# Side-chain swaps in a minibinder against YxaF

The surface this binder covered on YxaF, an HTH-type transcriptional regulator from Amycolatopsis, was made of several helical stretches and an adjoining loop. It mixed tyrosines, isoleucines and prolines with histidines, aspartates and exposed backbone.

Target sequence: MDAQAVAVTEQGRRTRDAIVGTAADLMYTHGVAATSIDKVLKACGAGKSQMYHYFKNKDQLVDAVIGYYLDHILSAQPALDELADWPDFDRWAEQVLDIHRGPSGPVACPLGNVTGELGDDPRIAELLDKAYRTWEGKLARGLHVLRDKGKLRADADPERLAQLAMVCLQGGLQMAHVRRDITPLEDGLRLAIAHLRQHAPTSGDDV

The 78-residue minibinder met this surface with its second and third helices and the loop leading into the second.

Starting sequence: MGEAKRKLAELIEEAERYVKEREEIGMFGLRASMARARQLIRAGREAKSEEEALKLYKKLRKALIKVIDDWERIEAER

Computed backbone of the complex, before any changes:
Amino acid sequence: MDAQAVAVTEQGRRTRDAIVGTAADLMYTHGVAATSIDKVLKACGAGKSQMYHYFKNKDQLVDAVIGYYLDHILSAQPALDELADWPDFDRWAEQVLDIHRGPSGPVACPLGNVTGELGDDPRIAELLDKAYRTWEGKLARGLHVLRDKGKLRADADPERLAQLAMVCLQGGLQMAHVRRDITPLEDGLRLAIAHLRQHAPTSGDDV
Amino acid sequence: MGEAKRKLAELIEEAERYVKEREEIGMFGLRASMARARQLIRAGREAKSEEEALKLYKKLRKALIKVIDDWERIEAER
């Protein structure tokens, strides 16, 4: 009884995750506008009643897809939850680079793809802003930890610094993808970390 | 070699083979899950204690399952 009820609940979760993951893959490859609900259901083997159980319409599916993209991005950057000293930021940068290494070269950021296609829609722009602020917030939390330890100057602004680091990362990634060359991403991450380190206390004797 | 380090070494070899055979698929979701698995393979090779090895074994097993799930979904879409 209890094991069967748990299995049904877990199967429901797996069905929702399959719909969202399939939609995310198709939307990444073909764009949101070109990806119909029917194509998603056919590709993952789900029915319309299952789809409407989880999502009222395509807009709600797109909302879930944006969340899926953010979750995958963050899952590959676990250092963001462990930022406690300056070397941890270097480890974070290496984790970002890991995603973009390989024979196919740098890949497009899925949040950037949605921004380019749908960023003029105020509702989507708000969701994208929330996703980027979630990512920035993890960096800012790490910078707050450094400030609490005296490894960042007391007058530094962690939220502002995290925002600027995101700008460097996103610009570097866009150029890396367009140019099929990881160097701009490496440079963007180096610039971001160098700028953050400028807000460390001055020489150890002056701290 | 202790039991945790031995189990981890075996899982590393399996995970590395699985990922290497599928390395050419350029879907973002799979790229992200594979990147995490590779990070754990590298960390696992440097495990210094049975306690660290056990923690890394559990993380790598979870990461490999995610790679398998992502790959199977993408393969079914093709």

All structures and binding outcomes here were computed, not measured. Each round made a single swap in the parent sequence, meaning the best design up to that point, and a swap was carried forward only if it ranked higher.

## Round 1: F to L at position 28

The binder's F28, in the second helix, nestled against target residues Y28, I73, I99 and P110. With leucine set against the parent sequence, the predicted advantage went to the parent. The variant had no reliable bound arrangement to inspect, but leucine was probably too small to replace an aromatic ring in this hydrophobic patch.

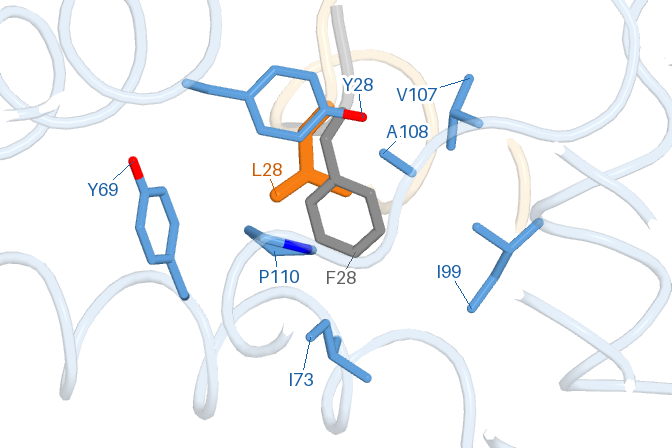
F to L at position 28 near target Y28, I73, I99 and P110, with the old side chain gray, the new one orange and target residues blue. In every panel, a dashed line is a polar contact in that particular model; a bond that most other predictions lack is treated as absent in the text.

## Round 2: F to W at position 28

The same phenylalanine, in the same hydrophobic patch, gave way to a larger ring. Introducing tryptophan had essentially no effect on predicted binding, so F28 stayed. Tryptophan kept the old partners and added target V107, while the binder's A32 lost touch with target H72. The patch seemed to accept either aromatic.

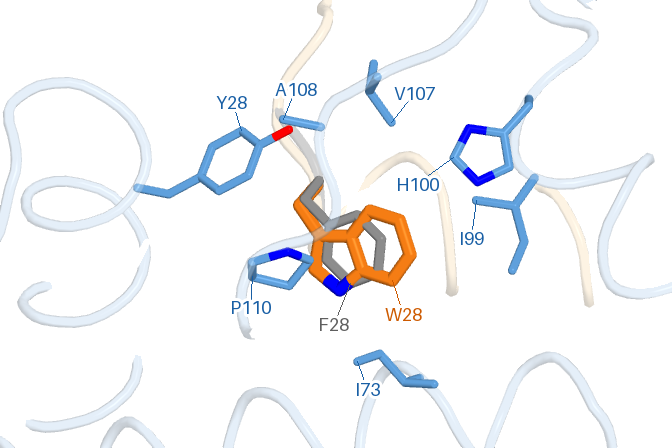
F to W at position 28, with target Y28, I73, I99, V107 and P110.

## Round 3: A to R at position 35

The binder's A35, on the second helix, lay against target D98 and I99. The prediction for arginine: a far worse binder. The variant could not be placed on the target with confidence. Although a nearby aspartate might attract arginine, there was probably no room for so long a side chain.

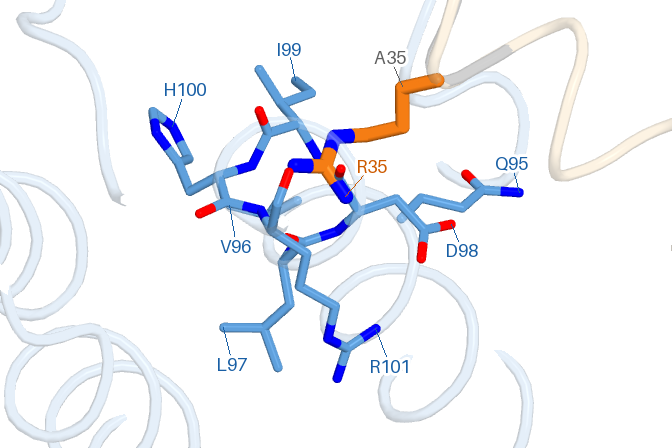
A to R at position 35, overlaid on the parent's pose beside target D98 and I99.

## Round 4: E to L at position 77

The binder's E77, in the third helix, touched target T22 and D25, bringing two negative charges close together. Leucine left the design a stronger predicted binder and joined the parent sequence.

L77 settled against target L26, and new contacts appeared elsewhere, including binder M27 with target Y28. The likely benefit was trading charge repulsion for a hydrophobic contact.

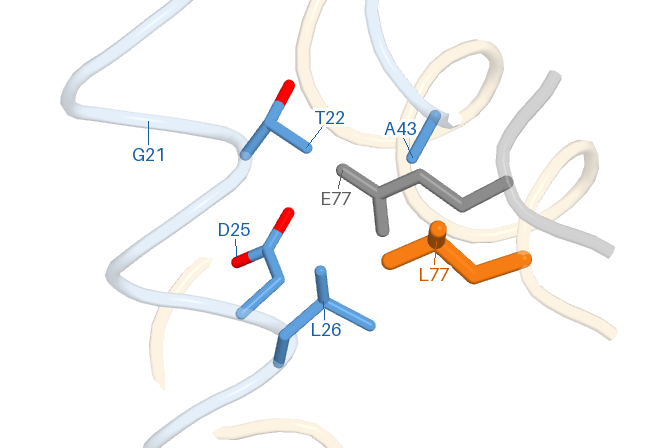
E to L at position 77, with target T22, D25 and L26.

## Round 5: Q to K at position 39

From the second helix, the binder's Q39 hydrogen-bonded to the backbone of target A76 and leaned on target Q95. Lysine versus the parent sequence gave a large predicted advantage to the parent. No dependable complex emerged, though the site may have needed glutamine's neutral amide and particular reach.

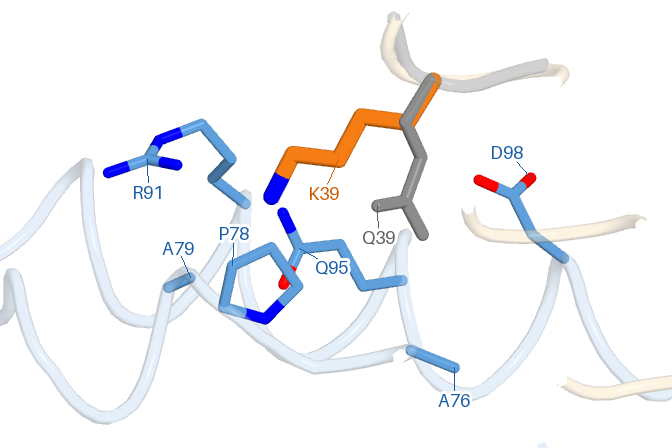
Q to K at position 39, overlaid on the parent's pose near target A76, Q95 and D98.

## Round 6: R to F at position 31

The binder's R31 stretched from the second helix toward the target's loop. It hydrogen-bonded to target S104 and the backbone of I99, H100 and G105, and also touched V107. Once introduced, phenylalanine impaired predicted binding.

The ring retained only target V107, and the binder's F28 gained target Y69 but lost I99. A rigid aromatic may have disturbed the packing of its neighbors.

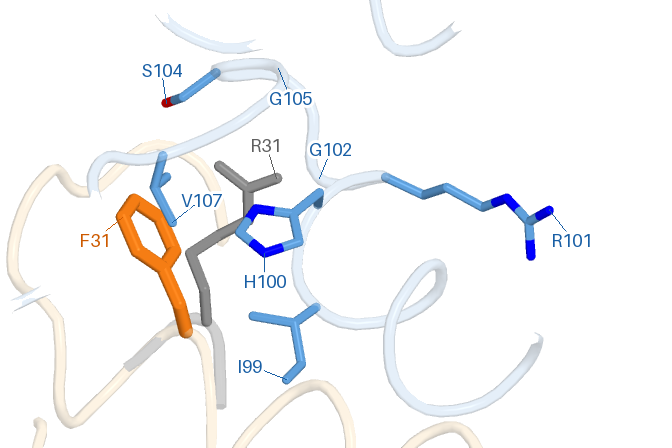
R to F at position 31, with target I99, H100, S104, G105 and V107.

## Round 7: L to M at position 77

The binder's recently added L77 rested on target L26. Methionine in its place: a worse predicted binder. It touched target D25 as well as L26, while the binder's R73 lost its packing against D25. Both residues are hydrophobic, so leucine's branched, less flexible shape may have made the difference.

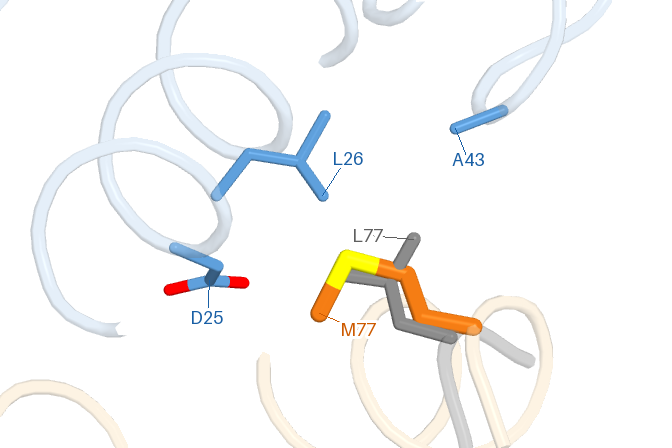
L to M at position 77, with target D25, L26 and A43.

## Round 8: R to G at position 42

The binder's R42, in the second helix, formed a salt bridge with target D98. Glycine left the design a far weaker predicted binder, with no trustworthy bound structure. The swap removed a charge pair and put a very flexible residue into a helix, and either could have contributed.

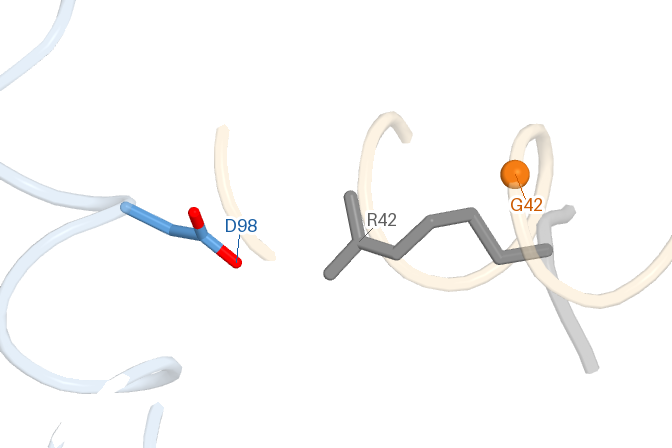
R to G at position 42, with target D98.

## Round 9: R to M at position 73

On the third helix, the binder's R73 made a salt bridge with target D25 and hydrogen bonds to target Y68 and the backbone of G21. Between methionine and the parent sequence, the prediction favored the parent. M73 merely rested against target G21, suggesting that a long side chain was not enough without arginine's charged tip.

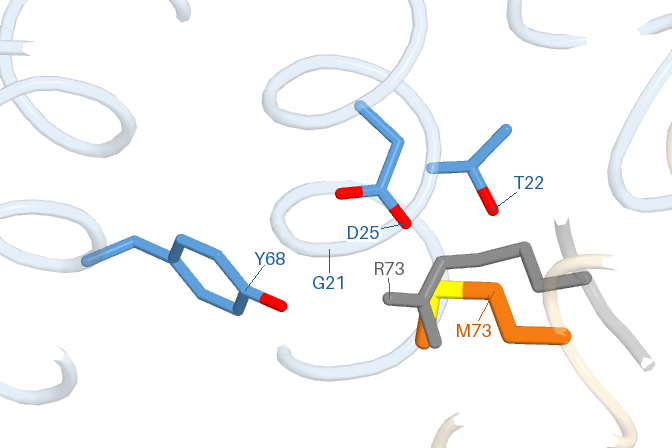
R to M at position 73, with target G21, T22, D25 and Y68.

## Round 10: R to W at position 31

Tryptophan replaced the binder's R31, which hydrogen-bonded in and around the target's loop. In this binder, the swap reduced computed binding.

W31 touched target Y28, I99 and V107, and the binder's F28 picked up target Y68 and Y69. As in round 6, however, F28 lost target I99, again hinting that a bulky ring here unsettled the surrounding fit.

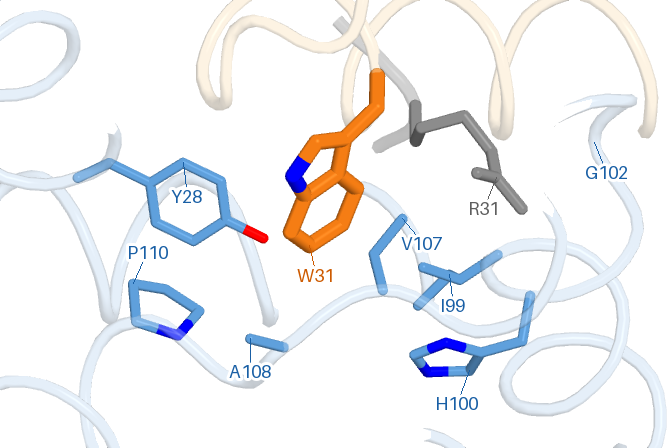
R to W at position 31, with target Y28, I99 and V107.

## Round 11: M to L at position 27

The binder's M27, in the loop before the second helix, lay across target D25 and Y28. The result for leucine: no real change in predicted binding, so methionine remained. L27 kept only target Y28, while the backbone of binder E24 gained a hydrogen bond to target S104. Small gains and losses may have cancelled out.

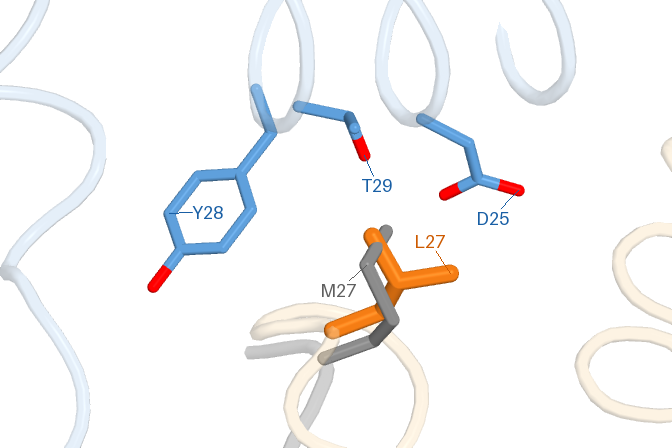
M to L at position 27, with target D25, Y28 and T29.

## Round 12: W to Y at position 71

The binder's W71, in the third helix, had no lasting contact with the target. Tyrosine made the design a stronger predicted binder and was carried forward.

Y71 had no steady target contact either. Elsewhere, hydrogen bonds appeared between binder E24's backbone and target S104, and between binder R31 and target R101's backbone. The effect may have been indirect, but the contacts did not explain how it arose.

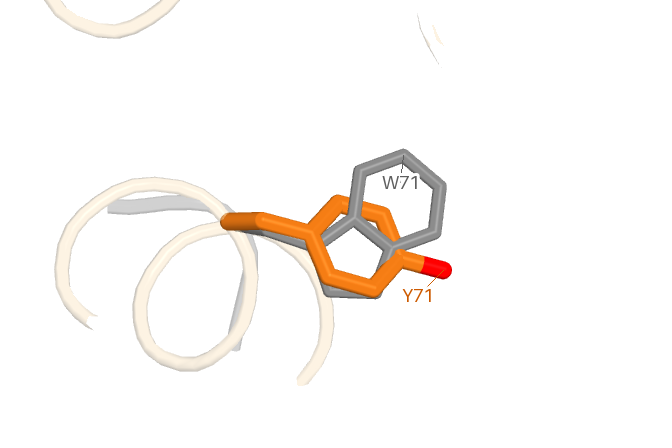
W to Y at position 71, with no target residue close enough to draw.

## Round 13: I to N at position 25

The binder's loop residue I25 only grazed target S104. Asparagine versus the parent sequence ended with the parent ahead in predicted binding.

N25 made equally little contact, but binder E23 lost target P103, and binder R31 lost its hydrogen bonds to target R101 and S104. Isoleucine may have helped hold the binder's loop in shape.

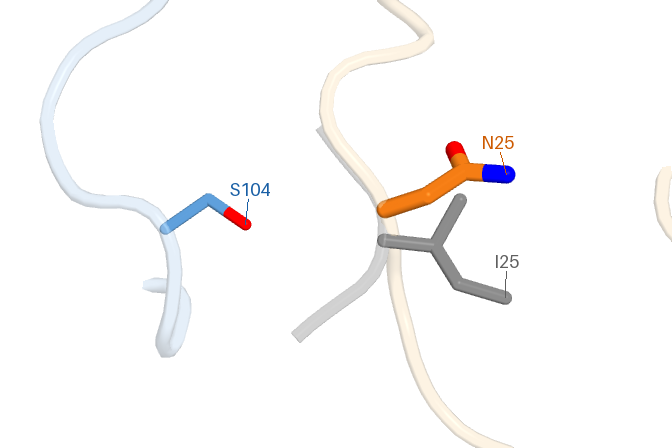
I to N at position 25, with target S104.

## Round 14: R to S at position 31

By now the binder's R31 hydrogen-bonded to target S104 and the backbone of I99, H100, R101 and G105. Putting serine there had no clear effect on predicted binding, and arginine stayed.

S31 touched only target V107, while binder Q39 gained a hydrogen bond to target D98. Arginine's network thus looked dispensable, which suggested that the aromatics had suffered more from their bulk than from missing bonds.

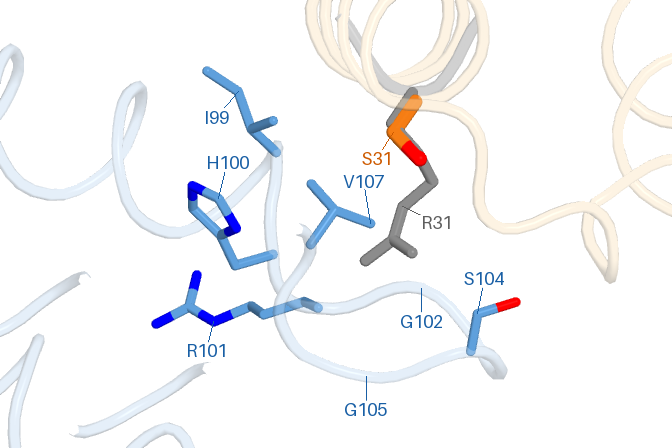
R to S at position 31, with target I99, H100, R101, S104 and V107.

## Round 15: R to H at position 73

The binder's R73 still paired with target D25 and hydrogen-bonded to target G21 and Y68. The computed outcome for histidine: a worse binder. Like methionine, it kept only a packing contact with G21. Histidine is shorter than arginine and mostly neutral, so it probably could not supply the same polar links.

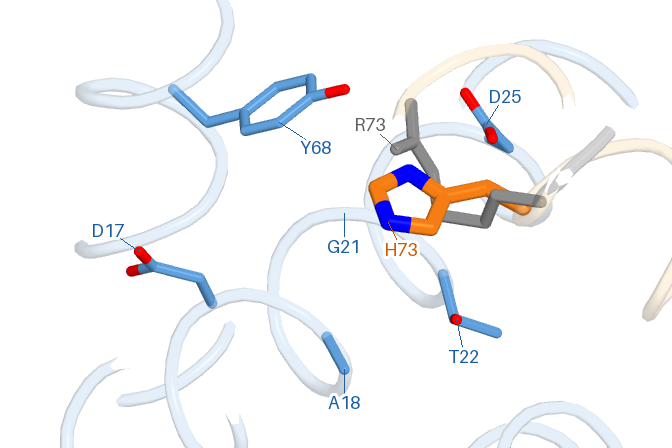
R to H at position 73, with target G21, D25 and Y68.

## Round 16: A to T at position 35

Threonine added modest bulk where the binder's A35 sat against target D98 and I99. It left the design a much weaker predicted binder.

T35 kept both partners and added target A76, but binder R31 lost hydrogen bonds to target H100, R101 and S104. Together with round 3, this pointed to a tight space that suited alanine. Threonine's lower preference for helices may have added to the cost.

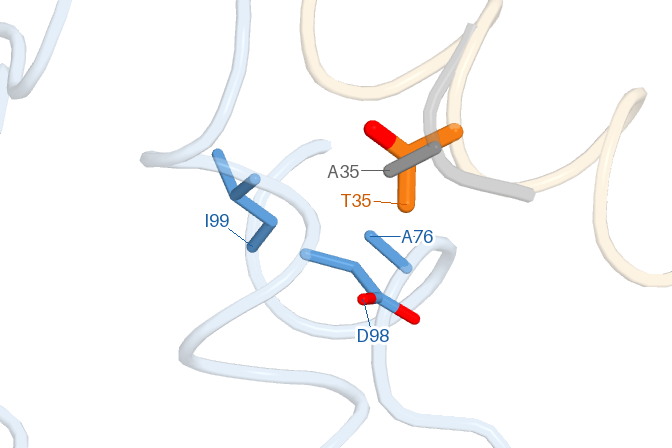
A to T at position 35, with target A76, D98 and I99.

## Round 17: R to D at position 31

Aspartate reversed the charge of the binder's R31, which lay along the target's backbone around I99 to G105. Against this variant, the parent sequence held a large predicted advantage.

D31 scarcely reached target V107, and binder F28 lost its contact with that residue. Since small, neutral serine was tolerated, the likely problem was a negative charge facing backbone carbonyls, perhaps also repelled by target D98.

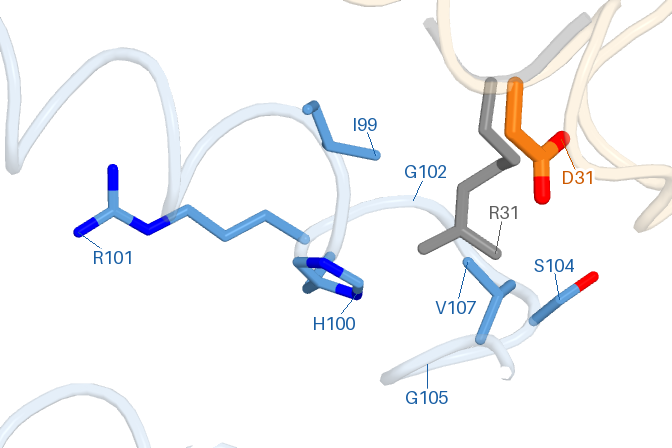
R to D at position 31, with target I99, H100, R101, G105 and V107.

## Round 18: G to P at position 29

Near the start of the second helix, the binder's G29 only brushed target H72. When introduced, proline improved predicted binding, and it was kept.

P29 fitted against target Y68 and H72, although binder F28 lost target V107. Proline is often comfortable in a helix's first turn, where it may have stiffened the backbone while adding contact surface.

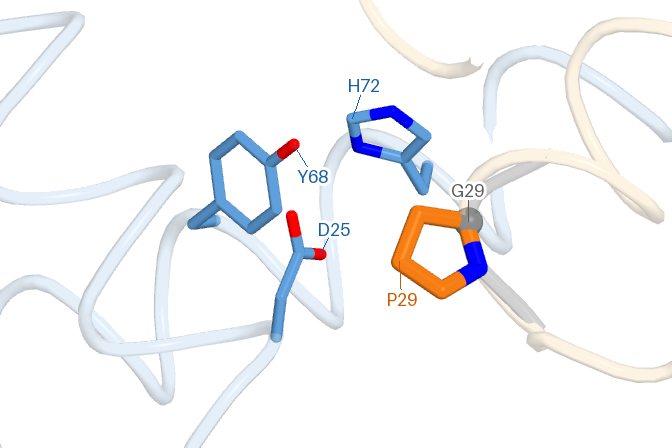
G to P at position 29, with target D25, Y68 and H72.

## The resulting design

The best design overall combined E to L at position 77, W to Y at position 71 and G to P at position 29. It ranked far above the start in predicted binding, and its interface was modelled with confidence.

Final sequence: MGEAKRKLAELIEEAERYVKEREEIGMFPLRASMARARQLIRAGREAKSEEEALKLYKKLRKALIKVIDDYERIEALR

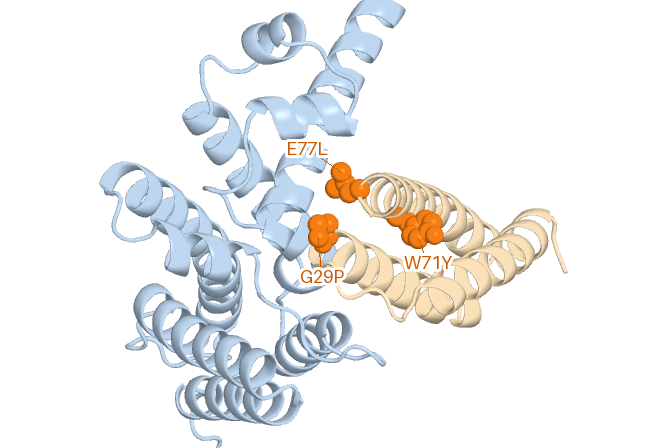
The final complex, with the target pale blue, the binder pale orange and the side chains changed from the start as orange spheres.

## What this target wants from a binder

Along the binder's second helix, the predictions favored an aromatic at position 28 for the hydrophobic patch, proline at 29, a small alanine at 35, glutamine at 39 and arginine at 42 opposite target D98. On the third helix they favored arginine at 73, paired with target D25, and leucine at 77 against target L26. Tyrosine at 71 and isoleucine at 25 were preferred despite little direct contact.

Binder position 31 accepted arginine or serine, and position 27 methionine or leucine. The predictions argued against aromatics or a negative charge at 31, extra bulk at 35, lysine at 39, giving up the salt bridges at 42 and 73, and an acidic residue at 77 beside target D25.